# An antibody Fv against a cupin domain

The starting design was a 237-residue antibody Fv, modelled across the strands and adjoining loops of a cupin type-2 domain-containing protein from Alphaproteobacteria. Every structure and outcome here was computed rather than measured.

Target: MKKLNIPAAFDRIPEPWSPHIAARVNSQEVRLAKIEGSFDWHFHDGVDELFFVVKGRFVMRFRDHDVAMEEGDMIVVPANVEHMPVAGEECWVMLVEDAGTRNTGDKVTRLTRSDLPIL

Starting design: VH: QVQLVQSGGEVKKPGASVKVSCKASGYSISRSSYSWVRQAPGQGLEWMGWIVALVDFSKYAQKVQGRVSMTIDTHTSTANMELRSLRSDDTAVYYCAKRGSYDDVNEEEVGEEVWGQGTTVTVSS VL: DVVMTQSPLSLPVTLGQPASISCRSSQSLQNGNGLTYVSWFQQRPGQSPRRLIYKVSNRVSGVPDRFSGSGSGTDFTLKISRVEAEDVGVYYCMQDLDYPLTFGGGTKVEIK

Computed backbone of the complex, before any changes:
């Protein structure tokens, strides 16, 4: 078993929108990502996705409303619900979702990562 | 009750800039997103962009990209839209609108969409 | 850009009679999750626009039952089952799937 200090692990993540695998718990994968700017509208088919703000803030946009997310906040985006995270400055998030989940969800874009680095 | 009150009408010459203000009351301006929509005389509605207040991030329609800036002033509870290098076809009524947002205090409520009353901008030589 | 085409341009209606407004998009507005992103707005004379319908057929809270939306793919309809005097104004469809968000050209509803 390996101990990871989550805030310190972000020093090993050089780019926004580049999820890194921090741990696996059964079939679930804990990922760390820096987010900055706007992602695209997307959803995850059959996969719930947990977001936790480690540092900074972002807004989770849904089609009909926004949810403000500040340091220490957590939300679970249910399967098949479209969402778009938006951050003005670098925000550090932890994700929990099924292993193998595409970071760009239902779409393949320039931001899609096929092999996630492991921390 | 949430209200959006916009600044008064303005007359400008081509090449000038205009700043339209949209003051929020009855709700924290930082907890939502604001859209700007304009309507030329006798014509339909045109989306210009939005700003996400908490994170100060904006997306603009390509047609106005490079000439528009959307900002939030939390001290005065005001959303602002500035349009530069004005042309005669920028003559329009400009509307701000607030979309619904999650209510942290009441956890189960999502606020209503609200529109400002509109601001007439006239660009003439 | 997604083009939204409305018809008719003008719709004179007798009080108490039904009204029907059509909107056609240049491409499908259905997303991969099965939802379709079309809204209808009302703009009464001298007033700001007001959303009536979202996601094709969902009425916004406080909108009377006489307003209903329908459609799929590229073809959408707003119906007013019994037109009242307060329904005078211009009605716009809007797509909310892709940026830039785009509106139809409007349909002016008048009492004849």
């Amino acid at each position: 078993m390996k101990k990871l200090n989550i805030p310190a692990a972000f020093d090993r993540i050089p780019e926004p929108w580049s999820p890194h695998i921090a741990a696996r718990v059964n079939s679930q994968e804990v990922r760390l990502a820096k987010i900055e700017g706007s992602f695209d509208w997307h959803f995850h088919d059959g996969v719930d996705e947990l977001f936790f703000v480690v540092k900074g803030r972002f807004v989770m946009r849904f089609r009909d409303h926004d949810v403000a997310m500040e340091e220490g906040d957590m939300i679970v985006v249910p399967a098949n619900v479209e969402h778009m995270p938006v951050a003005g400055e670098e925000c550090w998030v932890m994700l929990v979702e099924d292993a193998g989940t595409r970071n760009t969800g239902d779409k393949v874009t320039r931001l899609t990562r096929s092999d996630l680095p492991i921390l | 009750q949430v209200q959006l009150v916009q600044s008064g009408g303005e007359v400008k010459k081509p090449g000038a800039s205009v700043k339209v203000s949209c003051k929020a009351s009855g709700y924290s301006i930082s907890r939502s997103s604001y859209s700007w929509v304009r309507q030329a005389p006798g014509q339909g509605l045109e989306w210009m962009g939005w700003i996400v207040a908490l994170v100060d991030f904006s997306k603009y329609a390509q047609k106005v990209q490079g000439r528009v800036s959307m900002t939030i002033d939390t001290h005065t509870s005001t959303a602002n839209m500035e349009l530069r290098s004005l042309r005669s076809d920028d003559t329009a009524v400009y509307y701000c609108a607030k979309r619904g947002s999650y209510d942290d205090v009441n956890e189960e409520e999502v606020g209503e969409e609200v529109w400002g009353q509109g601001t007439t901008v006239t660009v003439s030589s | 850009d997604v083009v939204m085409t409305q018809s008719p341009l003008s719709l004179p209606v007798t009080l108490g009679q039904p009204a029907s407004i059509s909107c056609r998009s240049s491409q499908s507005l259905q997303n991969g999750n099965g939802l379709t992103y079309v809204s209808w707005f009302q703009q009464r004379p001298g007033q700001s626009p007001r959303r009536l319908i979202y996601k094709v057929s969902n009425r916004v809270s406080g909108v009377p039952d006489r307003f209903s939306g329908s459609g799929s793919g590229t073809d959408f309809t707003l119906k007013i089952s019994r037109v009242e005097a307060e329904d005078v104004g211009v009605y716009y469809c809007m797509q909310d799937l892709d940026y830039p968000l785009t509106f139809g050209g409007g349909t002016k509803v008048e009492i004849k």

Binder residues are marked HC (heavy chain) or LC (light chain); unmarked residues belong to the target. Numbering runs sequentially along each chain.

In CDR-H2, HC Trp50, Val52, Leu54, Val55 and Phe57 covered a patch around the target's Val59, Met84 and Val86. In CDR-H3, HC Arg99 formed a salt bridge with Asp66 and hydrogen bonds to the backbone of Phe62 and Arg63, while lying near the like charge of Arg61. LC Asn31 and LC Tyr37 hydrogen-bonded to Glu82, and the CDR-L3 backbone to Arg63.

Each design was built on and compared with the best so far, called the reference.

## 1. HC G100S, LC G32R, LC Y99E

According to the prediction, this design bound less well than the start and was dropped. HC Ser100 gained a backbone hydrogen bond with Asp66, and LC Arg32 lay against Phe43. LC Glu99, however, lost the tyrosine's glancing contact with Trp41 and Met84. A carboxylate may have been unwelcome near those nonpolar side chains.

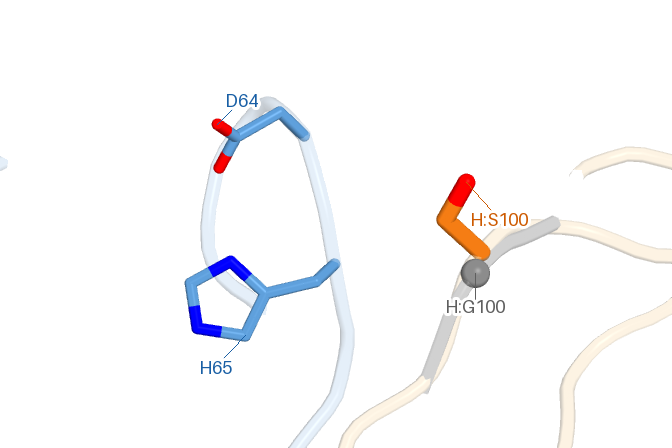
HC G100S is shown with the old side chain gray, the new one orange, and target Asp64 and His65 blue. These views use one predicted model apiece and draw its polar contacts as dashes; the text goes by what most predictions agree on, which may be fewer bonds.

## 2. HC S32H, LC N33Q, LC Y37D

These replacements seemed to hurt predicted binding severely, and the start remained the reference. The variant could not be placed reliably, so its contacts were unknown. LC Tyr37 had rested on Arg63 and hydrogen-bonded to Glu82; a short aspartate might both fail to reach and repel that glutamate.

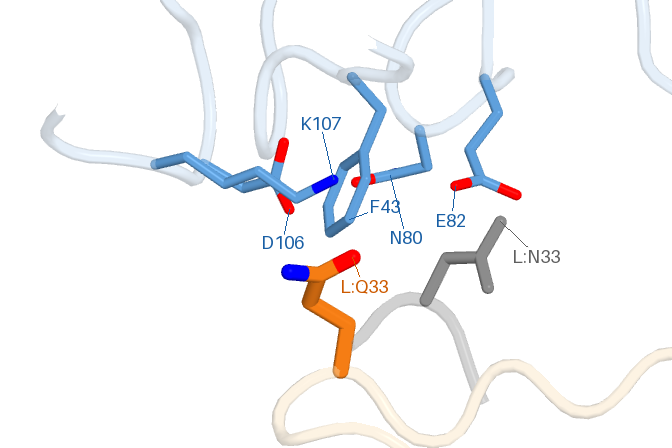
LC N33Q is overlaid on the earlier pose, near target Phe43, Asn80 and Glu82.

## 3. HC L54S, HC V55T, HC F57P

This combination was expected to weaken the complex greatly and was discarded. The original side chains had covered Arg57 through Val59, Val86 and the Gly37–Ser38 loop. Their successors only grazed Ser38, Ala87 and Gly88. New contacts from CDR-H1 apparently could not repay the loss of hydrophobic burial.

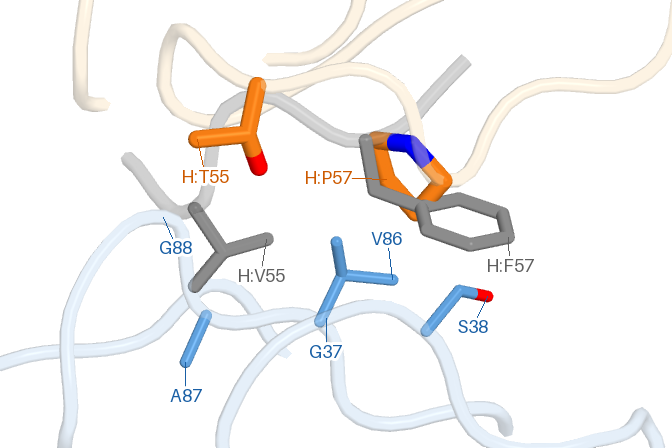
HC V55T and F57P appear near target Ser38, Ala87 and Gly88, with the old binder overlaid on the new pose.

## 4. HC V110Y, LC L29V, LC N31S

As modelled, this design probably bound more strongly, and it became the reference. HC Tyr110 lay against both His65 and Val67, where valine had reached only His65. LC Ser31 preserved the hydrogen bond to Glu82, while LC position 29 stayed off the interface. HC Tyr102 also gained contact with Asp64. The larger ring at HC position 110 plausibly helped, although it was not tested alone.

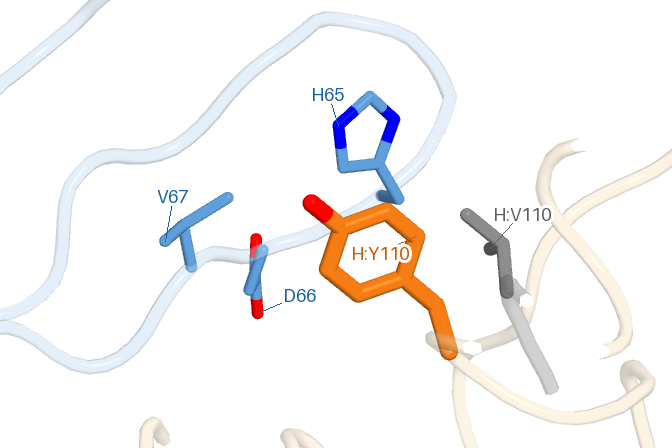
HC V110Y is shown with target His65, Asp66 and Val67.

## 5. HC V52L, LC Y54F

The prediction had this pair binding better than the reference, and both replacements were carried forward. HC Leu52 retained Val59 and Arg61 and extended to Val86, which HC Val55 relinquished. HC Leu54 added contact with Glu70. LC position 54 made no consistent contact before or after, suggesting that fuller packing by the longer HC Leu52 mattered more.

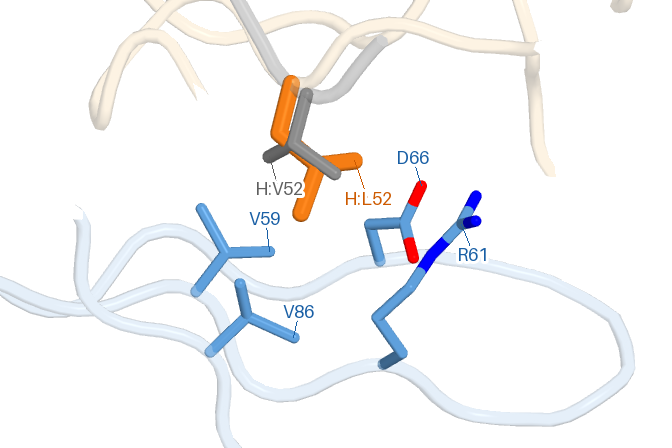
HC V52L is shown among target Val59, Arg61, Asp66 and Val86.

## 6. HC F57L, HC Y102E, LC Y37Q

Computed binding appeared to suffer badly, so the reference stood. HC Leu57 kept Val86 but left Gly37 and Ser38 for Gly88, and HC Trp50 lost Met84. LC Gln37 lacked the tyrosine's hydrogen bond to Glu82. HC Glu102 exchanged contact with Asp64 for Val67 and a backbone hydrogen bond with Asp66. Losses on both chains could have masked any benefit from that exchange.

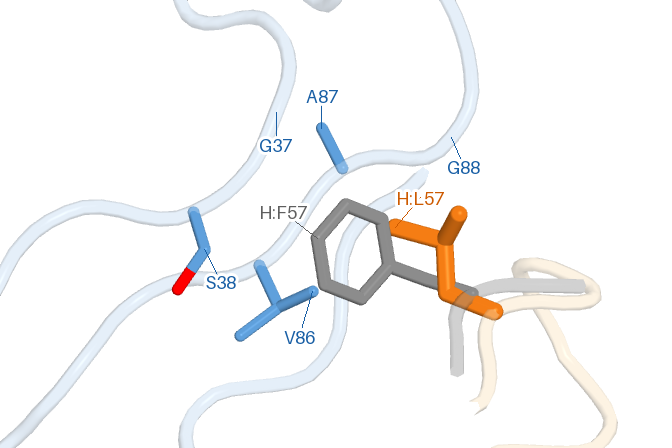
HC F57L is shown beside target Gly37, Ser38, Val86 and Gly88.

## 7. HC V55P, HC R99Y, HC S101N

A much weaker complex was expected from these replacements, and none was kept. HC Tyr99 hydrogen-bonded to the backbone from Phe62 to His65 but, being neutral, could not reproduce the salt bridge with Asp66. Next to the new proline, HC Leu54 lost Val59 and Ala68. Either the missing charge or a distorted CDR-H2 could have been responsible.

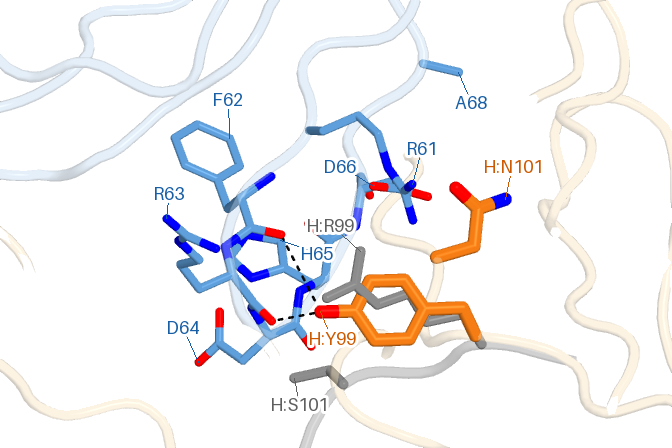
HC R99Y and S101N are shown along target Arg61 through Asp66.

## 8. HC F57A, HC Y102F, LC Y99W

This design probably bound less strongly, by computation, and was set aside. HC Ala57 merely brushed Val86, abandoning Gly37 and Ser38, and HC Trp50 again lost Met84. HC Phe102 met Asp64 as tyrosine had, while LC Trp99 made no lasting contact. Removal of the ring at HC position 57 seemed the likeliest cost.

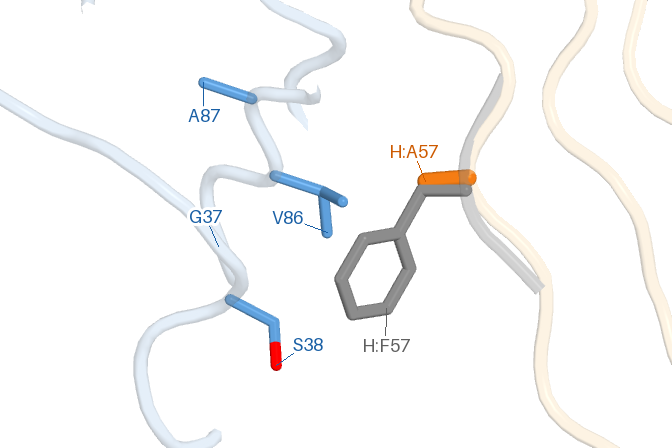
HC F57A is shown with target Gly37, Ser38, Val86 and Ala87.

## 9. LC V38L, LC L97Y

According to the prediction, this design bound about as well as the reference, which was retained. LC position 38 remained out of contact. LC Tyr97 made the same hydrogen bond to Arg63 as leucine had; because that bond came from the binder's backbone, it needed no particular side chain.

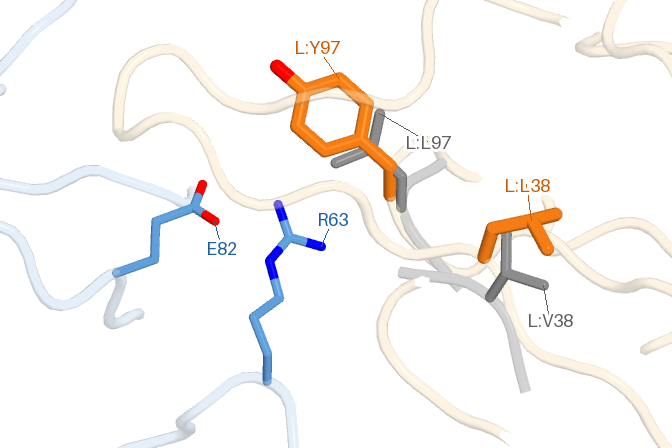
LC L97Y and V38L are shown with target Arg63 and Glu82.

## 10. HC V55I, HC F57L, HC R99K

These conservative replacements seemed to reduce predicted binding and were dropped. HC Lys99 preserved the Asp66 salt bridge and the bond to the Phe62 backbone, but lost that to Arg63, perhaps because an amine cannot span acceptors as a guanidinium can. HC Ile55 reached Val86 and Gly88, whereas HC Leu57 only skimmed Val86. The bond from LC Asp96 to Arg63 also disappeared.

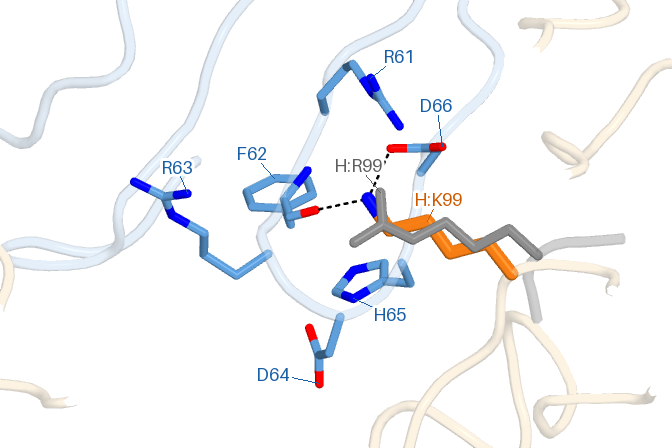
HC R99K is shown along target Arg61 through Asp66.

## 11. HC Y102E, HC E108D, LC L97Y

This set was expected to strengthen the complex, and it became the reference. HC Glu102 rested on His65 and paired its backbone with that of Asp66. LC Tyr97 now lay against Arg63, and HC Asp108 stayed out of contact.

CDR-H3 rearranged its hold: HC Ser101 and HC Gly111 bonded to the backbone of Ala68 and Asp64, respectively, and HC Val105 met His65. Meanwhile, HC Arg99 lost its bonds to the target backbone and HC Tyr110 left His65. Since HC Y102E and LC L97Y had each appeared earlier without a net gain, the benefit probably depended on context.

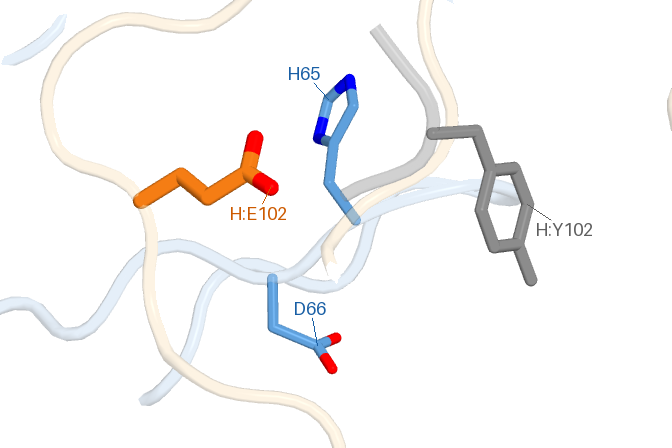
HC Y102E appears beside target His65 and Asp66, with the old binder overlaid on the new pose.

## 12. HC W50E, HC G100H, HC Y110K

The modelled variant probably bound less strongly and was not adopted. HC Glu50 formed a salt bridge with Arg61 in place of tryptophan's packing against Arg61 and Met84. HC His100 and HC Lys110 both settled on His65, while HC Val105 and HC Ser101 lost their recent contacts. An ion pair, which is costly to desolvate, may have been a poor substitute for an aromatic surface.

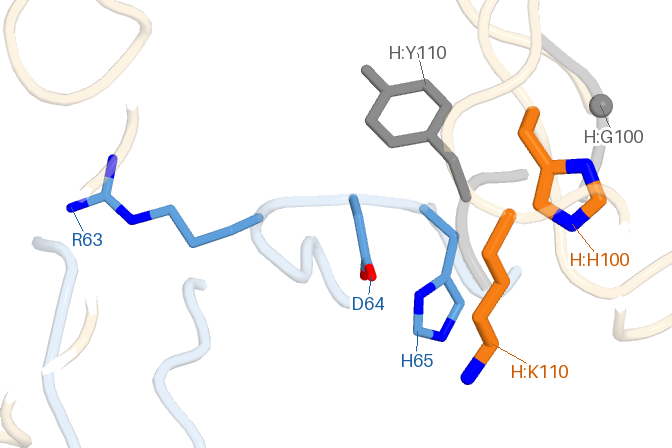
HC Y110K and G100H are shown with target Arg63, Asp64 and His65.

## 13. HC F57L, HC Y110R, LC D96E

Predicted binding appeared to fall steeply, leaving the reference in place. HC Leu57 contacted only Gly88, HC Arg110 lost the tyrosine's hold on Asp64, and LC Glu96 no longer hydrogen-bonded to Arg63. HC Trp50 also parted from Met84. With separate parts of the interface loosened together, no single replacement could be blamed.

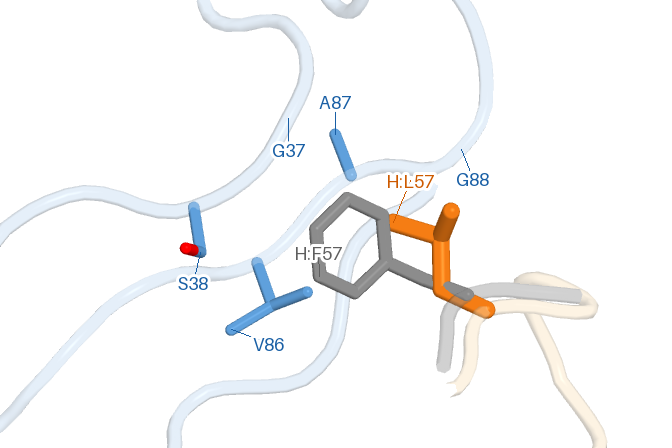
HC F57L is shown near target Gly37, Ser38 and Val86 through Gly88.

## 14. HC L52Y, LC D96E

This pair was expected to weaken the complex sharply and was rejected. HC Tyr52 kept Val59 but traded Arg61 and Val86 for Asp66, and HC Leu54 lost Val59. LC Glu96 retained its backbone bond to Arg63 this time. The contacts suggested that a site accommodating valine or leucine was too confined for tyrosine.

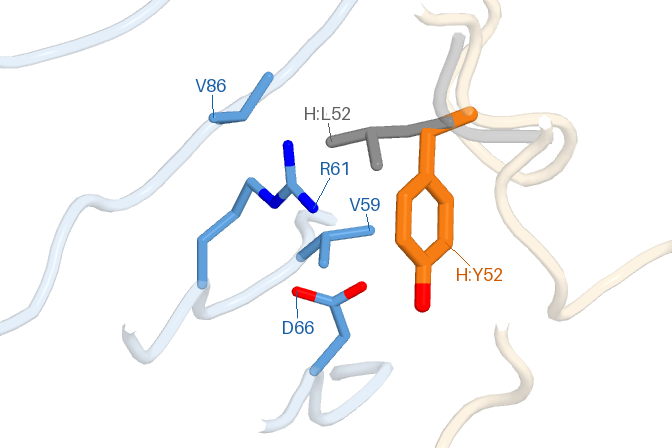
HC L52Y is shown among target Val59, Arg61, Asp66 and Val86.

## 15. HC V105D, HC E109N, LC Y99W

As computed, this design probably bound far less strongly, and it was discarded. None of the new residues engaged the target consistently. HC Val105 had rested on His65, while the other two had made only marginal contact. HC Trp50, HC Ser101 and HC Tyr110 also lost contacts. Aspartate in place of a nonpolar contact may have unsettled the already acidic CDR-H3.

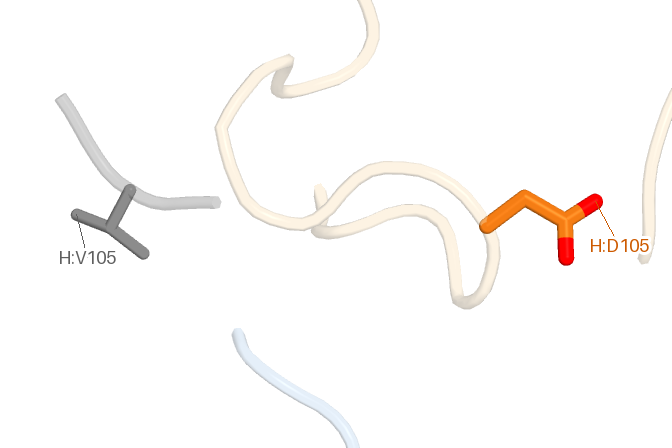
HC V105D appears with the old binder overlaid on the new pose and no target residue near enough to draw.

## 16. HC R31L, LC G32P, LC Y97D

The prediction placed this design's binding below that of the reference, which was kept. HC Arg31 had by now acquired contact with Ala68 and a salt bridge with Glu70; leucine scarcely reached either. LC Asp97 exchanged aromatic packing against Arg63 for a salt bridge, and LC Pro32 met Phe43. The new interactions apparently did not offset those surrendered.

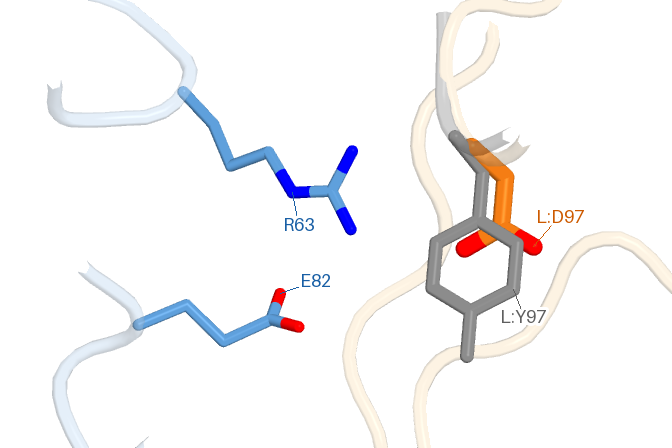
LC Y97D is shown with target Arg63 and Glu82.

## The final design and the target's preferences

Design 11 was the best overall, with a confidently modelled interface and far better predicted binding than the start. It carried HC V52L, Y102E, E108D and V110Y, together with LC L29V, N31S, Y54F and L97Y.

Final design: VH: QVQLVQSGGEVKKPGASVKVSCKASGYSISRSSYSWVRQAPGQGLEWMGWILALVDFSKYAQKVQGRVSMTIDTHTSTANMELRSLRSDDTAVYYCAKRGSEDDVNEDEYGEEVWGQGTTVTVSS VL: DVVMTQSPLSLPVTLGQPASISCRSSQSVQSGNGLTYVSWFQQRPGQSPRRLIFKVSNRVSGVPDRFSGSGSGTDFTLKISRVEAEDVGVYYCMQDYDYPLTFGGGTKVEIK

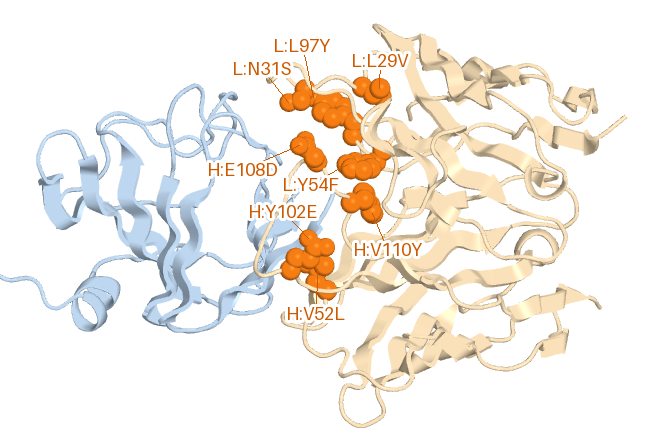
The final complex is shown with the target pale blue, the binder pale orange, and side chains differing from the start as orange spheres.

Because replacements always came in groups, preferences at single positions remained inferences. Over Val59, Met84 and Val86, the predictions favored a closely fitted hydrophobic CDR-H2: tryptophan at HC 50, leucine at HC 52 and 54, valine at HC 55 and phenylalanine at HC 57. Every design that replaced HC Phe57 or separated HC Trp50 from Met84 fared worse.

Along Asp64 through Glu70, they favored HC Arg99 paired with Asp66 and HC Arg31 with Glu70. Packing from HC Val105 and HC Tyr110 supported these, as did hydrogen bonds to the target backbone from HC Ser101, Glu102 and Gly111.

On the light chain, they favored a small polar residue at LC 31 and tyrosine at LC 37 to bond with Glu82. LC Asp96 and LC Tyr97 held Arg63 through their backbones, with the ring adding packing.

The predictions disfavored designs that shrank the CDR-H2 side chains, overfilled HC 52, replaced HC Arg99 or the lightly contacting LC Tyr99, or put charges in place of aromatic and aliphatic contacts, even where a new salt bridge formed.